# An antibody Fv against a Holdemania PadR family regulator

The binder covers a surface of the Holdemania PadR family transcriptional regulator where two strands lie beside two helices. The strands offer charged side chains, tyrosines and exposed backbone, while the helices add a mostly polar rim. All structures and binding effects described here come from a prediction model, not from laboratory experiments.

Target sequence: MNYDKGLIAGSSALLVLSLLKEQERYGYELIKTLKDRSNDAFDFKEGTLYPILHKMENEGWIRSENKTVNGRTRRYYAITARGVKQLEVQQEQWSHFSSAVNQVLSFQGSGS

Starting binder: VH: QVQLQESGPGLVKPSETLSLTCTVSGFSISDYELHWVRQAPGKGLEWLGVIYVGGSTFYNTPFTSRLTISVDTSKNQFSLKLSSVTAADTAVYYCARLGSWALLHWGQGTLVTVSS VL: EIVLTQSPDFQSVTPKEKVTITCRASQSVSSFLHWYQQKPDQSPKLLIKHASTLLSGIPSRFSGSGSGTDFTLTINSLEAEDAATYYCQQDYSDSETFGQGTKLEIK

A model of the two together, with the target as the first chain:
Amino acid sequence: MNYDKGLIAGSSALLVLSLLKEQERYGYELIKTLKDRSNDAFDFKEGTLYPILHKMENEGWIRSENKTVNGRTRRYYAITARGVKQLEVQQEQWSHFSSAVNQVLSFQGSGS
Amino acid sequence: QVQLQESGPGLVKPSETLSLTCTVSGFSISDYELHWVRQAPGKGLEWLGVIYVGGSTFYNTPFTSRLTISVDTSKNQFSLKLSSVTAADTAVYYCARLGSWALLHWGQGTLVTVSS
Amino acid sequence: EIVLTQSPDFQSVTPKEKVTITCRASQSVSSFLHWYQQKPDQSPKLLIKHASTLLSGIPSRFSGSGSGTDFTLTINSLEAEDAATYYCQQDYSDSETFGQGTKLEIK
Repeated sequence: MNYDKGLIAGSSALLVLSLLKEQERYGYELIKTLKDRSNDAFDFKEGTLYPILHKMENEGWIRSENKTVNGRTRRYYAITARGVKQLEVQQEQWSHFSSAVNQVLSFQGSGS
Repeated sequence: QVQLQESGPGLVKPSETLSLTCTVSGFSISDYELHWVRQAPGKGLEWLGVIYVGGSTFYNTPFTSRLTISVDTSKNQFSLKLSSVTAADTAVYYCARLGSWALLHWGQGTLVTVSS
Repeated sequence: EIVLTQSPDFQSVTPKEKVTITCRASQSVSSFLHWYQQKPDQSPKLLIKHASTLLSGIPSRFSGSGSGTDFTLTINSLEAEDAATYYCQQDYSDSETFGQGTKLEIK
């Protein structure tokens, strides 16, 4: 199932911040974790995710640095305190947005 | 070997603009945020601001109207400009970069004296 | 703005004694608090990140604890080389701050 790119883009920061609140992660690990936890619903490509990560760094929500783990050097990302606050904002916005959408859909599904 | 080096005029006249450059090696400035910190003689450390990856900035509140932090990717350099300086701006100025998620890498600092 | 208040401002200490420096934040900074050592005419040196994580190469006599508003740096057996000024720093808020510093001297 391929989701509309606008819908995916609108939720991507929420998803990335949620995963980075758990622990620091490298970019491909974010891709794999989103896919695994969504039962393949979120199948980000590197070309899609990395521009999003760059934008989030520019907002100060996340940071990155090179780390060597088990002899492999990768670019790890970590949430900042500003990112934790933003995650809370986006979680609330998602809750209100999804509720509003469902209210409209319920009126349409109930008939006129 | 991550290295940072501050440079600029050691003497600046009151009311003029203080301009400093941080030249870096061992990393790409497009990949890391950079912080500026200063220390007046005999005083403590004072955080001035940050430039994030991508170019957005955040400045310490007392400096929001006077401070500009910028990046020149072609020269692998960060810059600081502080306008309308007074004697209170006399300090050692440091640039610092993130390492292990805190300010691990510091330049040696450069003293700027504001005096007639 | 989050104010960090260190205590004491100054302490004269005998080698091999235990030293405790405190840092109190005016509001919670969670664990986003870091400790630095600065010797005369040198740049600050990061000792401890995120309240309690000791950086590689820092002697194990240094430790940190705390969360929220109250933090402590401990030096368990002071060495002569530990004479320096120590700063706490928070990066919880968008506008970061340092404490005023604690100067340690050796008797």

Residues are numbered sequentially along each chain, not by an antibody scheme, and binder residues are labelled heavy or light. Each step mutates the current lead, initially the starting binder.

## The heavy-chain loops and their neighbors

Step 1. Do glutamine in place of heavy Tyr32 and serine in place of heavy Gly55 make a weaker binder?

Result: Yes, a much weaker one is predicted. The tyrosine lies against target Glu65 and hydrogen-bonds to target Arg75, while the glycine backbone bonds to target Asn58. The variant has no reliable placement, and neither mutation can be blamed alone.

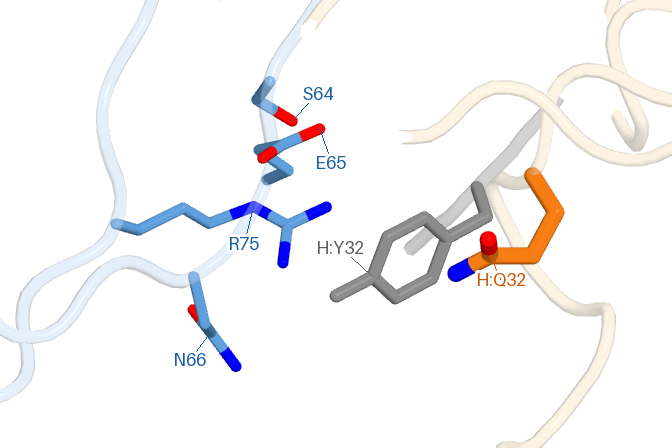
Glutamine (orange) in place of heavy Tyr32 (gray), with target Glu65 and Arg75 (blue). In every panel, a dashed line is a polar contact in that particular model; a bond that most other predictions lack is treated as absent in the text.

Step 2. Do serine in place of heavy Tyr52 and methionine in place of light Phe32 tighten or loosen the complex?

Result: Neither; the modelled complex is about as tight, and the current lead stays. Serine gives up contact with target Asn58 and Gly60, and methionine leaves target Thr80 and Ala81. Heavy Phe58 settles against target Arg82, perhaps compensating.

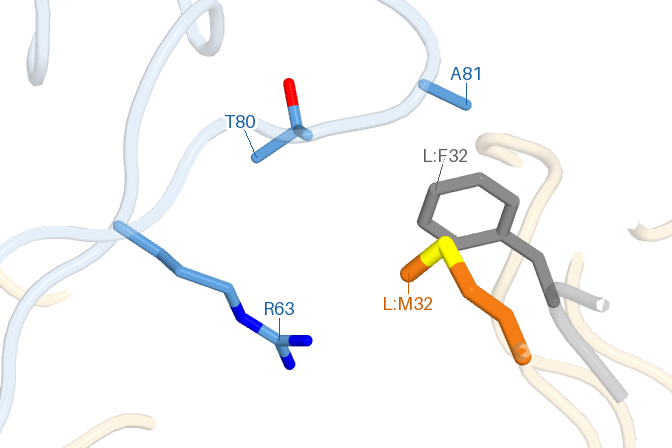
Methionine in place of light Phe32, with target Arg63, Thr80 and Ala81.

Step 3. In which direction do tyrosine in place of heavy Gly54 and threonine in place of heavy Gly55 push binding?

Result: Sharply downward, in the prediction. Both glycines sit by target Asn58, and without them the binding arrangement becomes uncertain. This turn may need glycine's small size or backbone freedom.

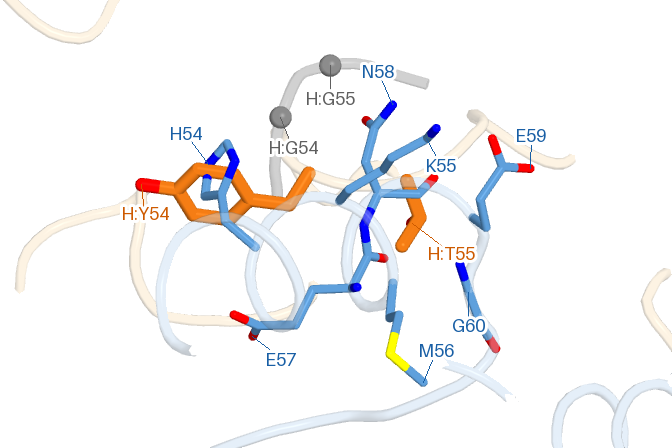
Tyrosine and threonine in place of heavy Gly54 and Gly55, overlaid on the earlier pose near target His54 and Asn58.

Step 4. Do lysine in place of heavy Tyr32 and arginine in place of heavy Trp101 compromise binding?

Result: Yes, predicted binding suffers badly. The tryptophan spreads across target Arg63 to Glu65 and Tyr76 to Ala78, and hydrogen-bonds to target Glu24. The variant cannot be placed with confidence. Flexible cations plausibly substitute poorly for broad rings, though the two effects cannot be separated.

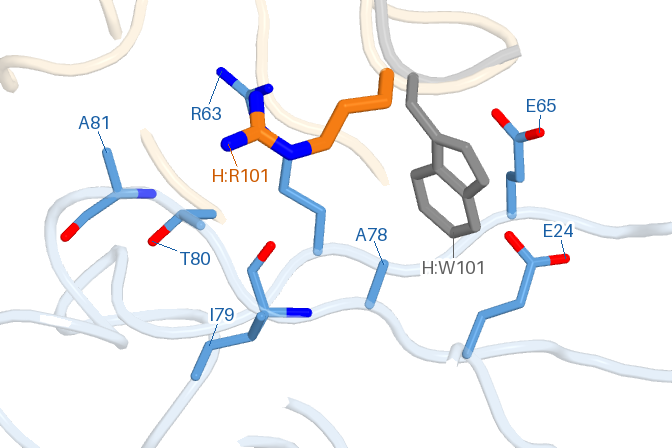
Arginine in place of heavy Trp101, overlaid on the earlier pose near target Glu24, Arg63 and Glu65.

## The rim around target Ala81 and Arg82

Step 5. Which way does tyrosine in place of light Phe32 shift affinity?

Result: Neither way; predicted affinity is about the same, so phenylalanine stays. Both rings rest on target Thr80 and Ala81, and the added hydroxyl finds no new target partner.

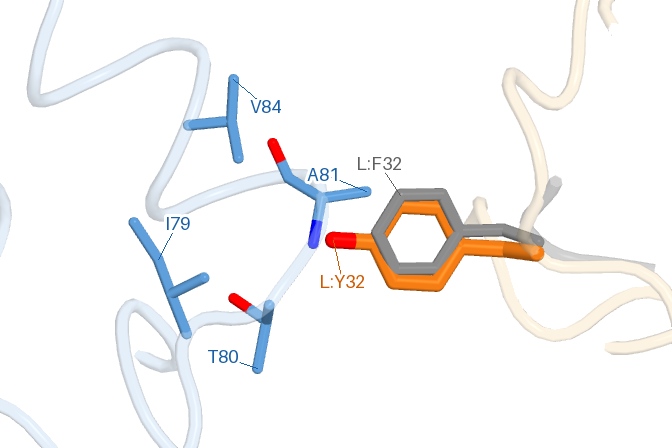
Tyrosine in place of light Phe32, with target Thr80 and Ala81.

Step 6. What is the binding verdict on histidine in place of heavy Phe58?

Result: Favorable, with stronger predicted binding, and this variant becomes the current lead. Phenylalanine only grazes target Arg82, whereas histidine lies against it and forms a hydrogen bond. An unprotonated ring nitrogen can accept a bond from arginine, which probably explains the gain. Heavy Trp101 also adds a backbone hydrogen bond with target Arg63.

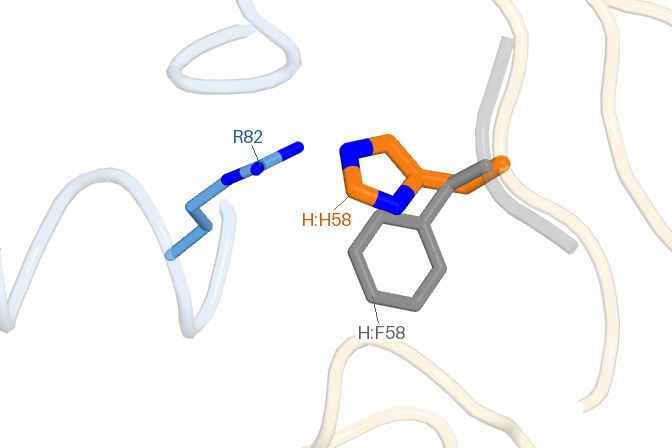
Histidine in place of heavy Phe58, with target Arg82.

Step 7. Does alanine in place of light Phe32 make a weaker binder?

Result: Yes, far weaker in the model. Contact with target Thr80 and Ala81 disappears. Farther away, heavy Tyr32 loses its bond to target Arg75, and heavy Tyr52 leaves target Asn58 and Gly60. Since methionine is tolerated in step 2, bulk may matter more here than aromaticity.

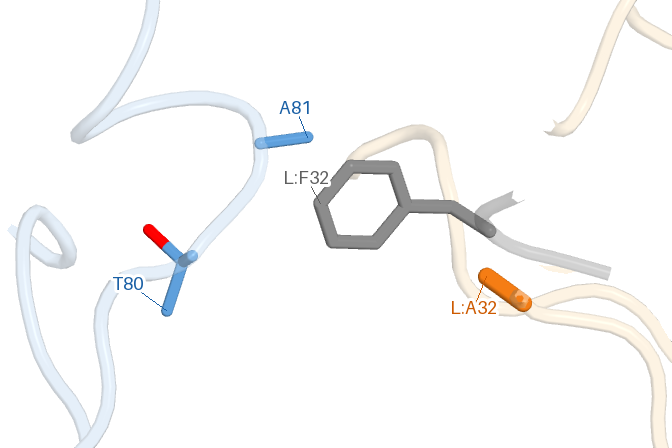
Alanine in place of light Phe32, with target Thr80 and Ala81.

## Backbone contacts at target Glu65 and Asn58

Step 8. Does arginine in place of heavy Gly99 tighten or loosen the complex?

Result: It greatly loosens the modelled complex. Glycine just brushes target Glu65. Arginine could in principle pair with that acid, but no dependable binding arrangement emerges, suggesting that CDR-H3 needs glycine's compactness or flexibility.

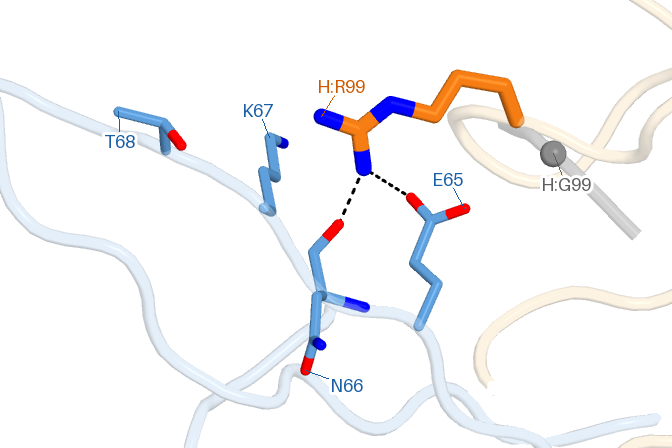
Arginine in place of heavy Gly99, with target Glu65, Asn66 and Lys67.

Step 9. In which direction do serine in place of heavy Val53 and glutamine in place of heavy Ser56 push binding?

Result: Steeply downward, by prediction. Valine rests on target Glu57, and both original residues hydrogen-bond with target Asn58. The variant's contacts are unresolved, but shrinking one side chain while lengthening the other may spoil this close fit.

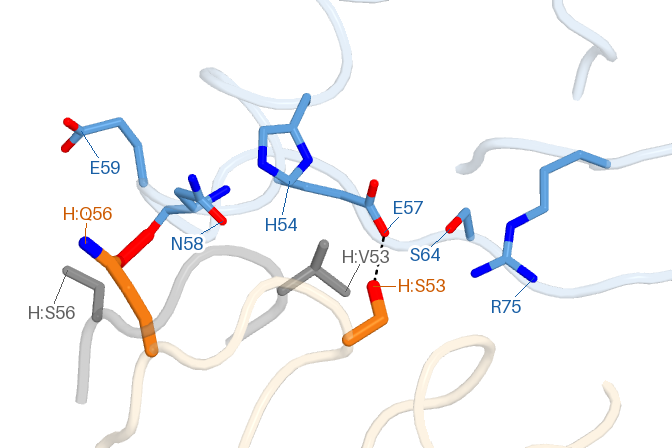
Serine and glutamine in place of heavy Val53 and Ser56, with target Glu57 and Asn58.

Step 10. Do tyrosine in place of heavy Gly99 and leucine in place of light Tyr92 compromise binding?

Result: Yes, computed binding is severely compromised. Light Tyr92 lies along target Ala81 and Lys85 in the current lead, while the variant has no trustworthy placement. Step 8 makes the loss of glycine a suspect, although leucine may contribute.

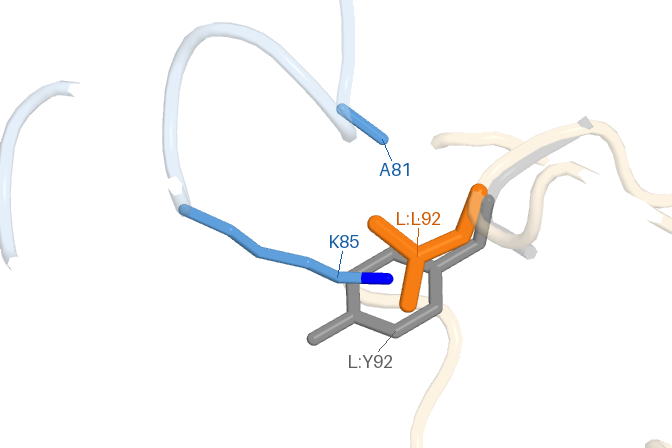
Leucine in place of light Tyr92, overlaid on the earlier pose near target Ala81 and Lys85.

Step 11. Which way do glycine in place of heavy Leu98 and glutamate in place of heavy Ser100 shift affinity?

Result: Downward; a large drop is expected. Leucine leans on target Arg63, and serine makes a backbone hydrogen bond with target Glu65. The new geometry is uncertain, so lost packing and repulsion between glutamates both remain possible causes.

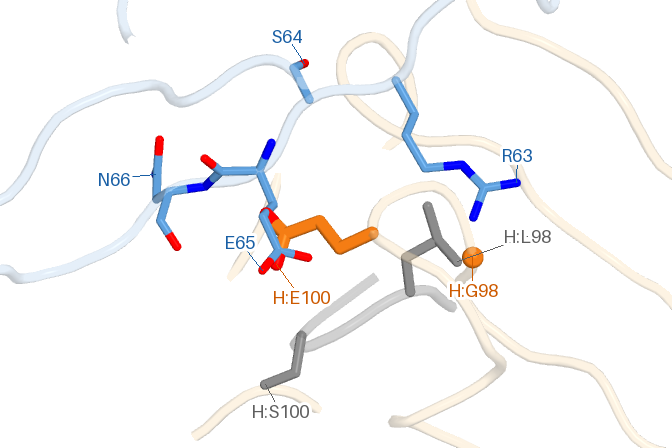
Glycine and glutamate in place of heavy Leu98 and Ser100, overlaid on the earlier pose near target Arg63 and Glu65.

## Target Arg63 and the surrounding rings

Step 12. What is the binding verdict on glutamate in place of light Asp91 and phenylalanine in place of light Tyr92?

Result: Favorable, with much stronger predicted binding, and both mutations join the current lead. Glutamate keeps the salt bridge to target Arg63. Phenylalanine retains the packing and backbone bond at target Lys85 but leaves target Ala81, and heavy Tyr52 gains a hydrogen bond to target Arg82. The longer acid or the trimmer ring may let the binder seat better, but these modest contact changes do not fully explain the gain.

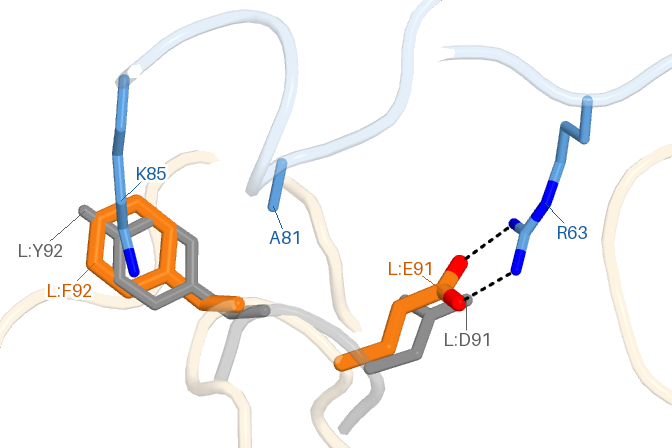
Glutamate and phenylalanine in place of light Asp91 and Tyr92, with target Arg63, Ala81 and Lys85.

Step 13. Do arginine in place of heavy Glu33 and serine in place of light Phe32 make a weaker binder?

Result: Yes, predicted binding is far weaker. The mutations remove a salt-bridge partner of target Arg63 and the ring covering target Thr80 and Ala81, leaving no well-defined complex. Charge repulsion and lost bulk could each contribute.

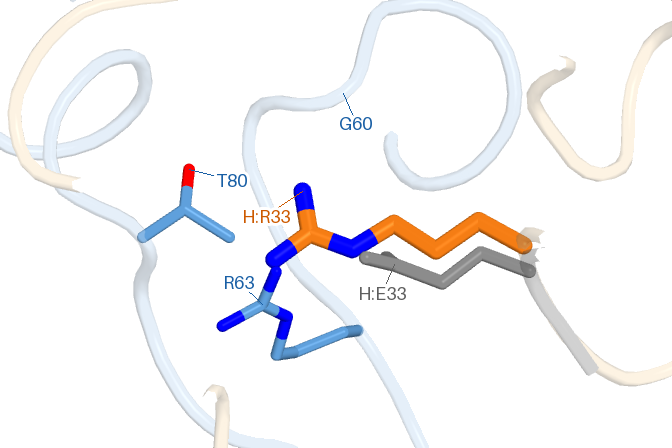
Arginine in place of heavy Glu33, overlaid on the earlier pose near target Arg63.

Step 14. Does tryptophan in place of light Phe32 tighten or loosen the complex?

Result: Neither; modelled binding hardly changes, and the current lead stands. The larger ring covers the same target residues, Thr80 and Ala81, so its extra area apparently adds little.

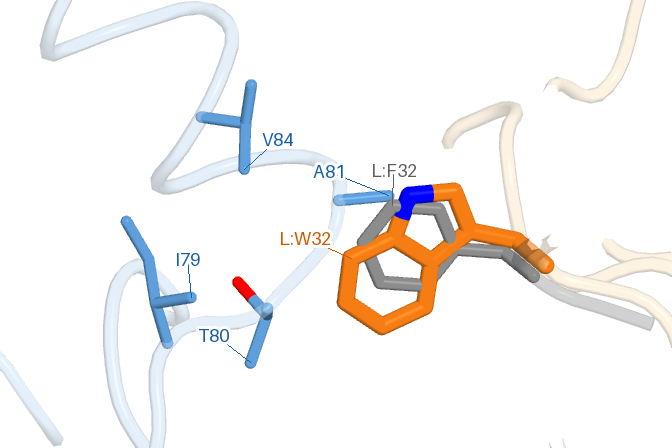
Tryptophan in place of light Phe32, with target Thr80 and Ala81.

Step 15. In which direction do serine in place of heavy Tyr52 and tryptophan in place of light Phe32 push binding?

Result: Downward, in the prediction. Tryptophan keeps the ring's contacts and is neutral alone, which points to serine. Heavy Tyr52 spans target Asn58 to Gly60 and bonds to target Arg82. Serine scarcely reaches the target, and heavy Val53 and Ser56 lose hydrogen bonds to target Asn58. The same serine is tolerated in step 2, perhaps because the tyrosine does not yet engage target Arg82 there.

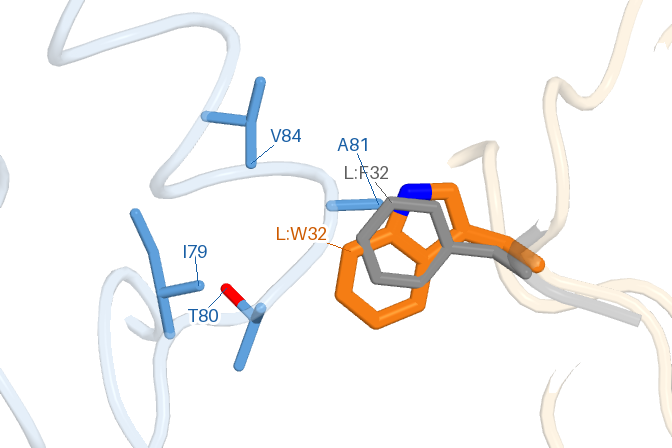
Tryptophan in place of light Phe32, with target Ile79, Thr80, Ala81 and Val84.

## The whole interface

The best design carries histidine in place of heavy Phe58, glutamate in place of light Asp91 and phenylalanine in place of light Tyr92. It is predicted to bind far better than the starting binder, through a confidently modelled interface.

Final binder: VH: QVQLQESGPGLVKPSETLSLTCTVSGFSISDYELHWVRQAPGKGLEWLGVIYVGGSTHYNTPFTSRLTISVDTSKNQFSLKLSSVTAADTAVYYCARLGSWALLHWGQGTLVTVSS VL: EIVLTQSPDFQSVTPKEKVTITCRASQSVSSFLHWYQQKPDQSPKLLIKHASTLLSGIPSRFSGSGSGTDFTLTINSLEAEDAATYYCQQEFSDSETFGQGTKLEIK

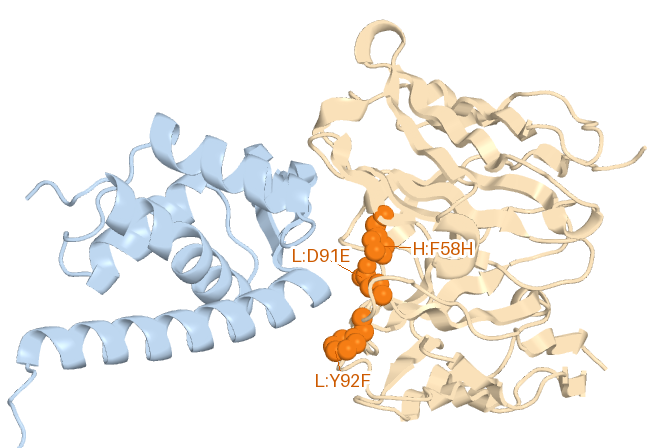
The final complex, with the target pale blue, the binder pale orange and the mutated side chains as orange spheres.

The predictions favor a broad ring at heavy Trp101 across the target's strands, with the acids heavy Glu33 and light Glu91 around target Arg63. Target Arg82 suits hydrogen-bonding rings at heavy Tyr52 and His58, alongside the acid of light Asp94. Light Phe92 supplies a ring against target Lys85, and light position 32 appears to need bulk, with phenylalanine, tyrosine and tryptophan serving about equally.

They also favor keeping heavy Gly99 and the compact stretch from heavy Val53 to Ser56 beside target Asn58. Avoid enlarging those glycines, shrinking light position 32, or placing like charges next to target Arg63 or Glu65, remembering that several of these cautions rest on paired mutations.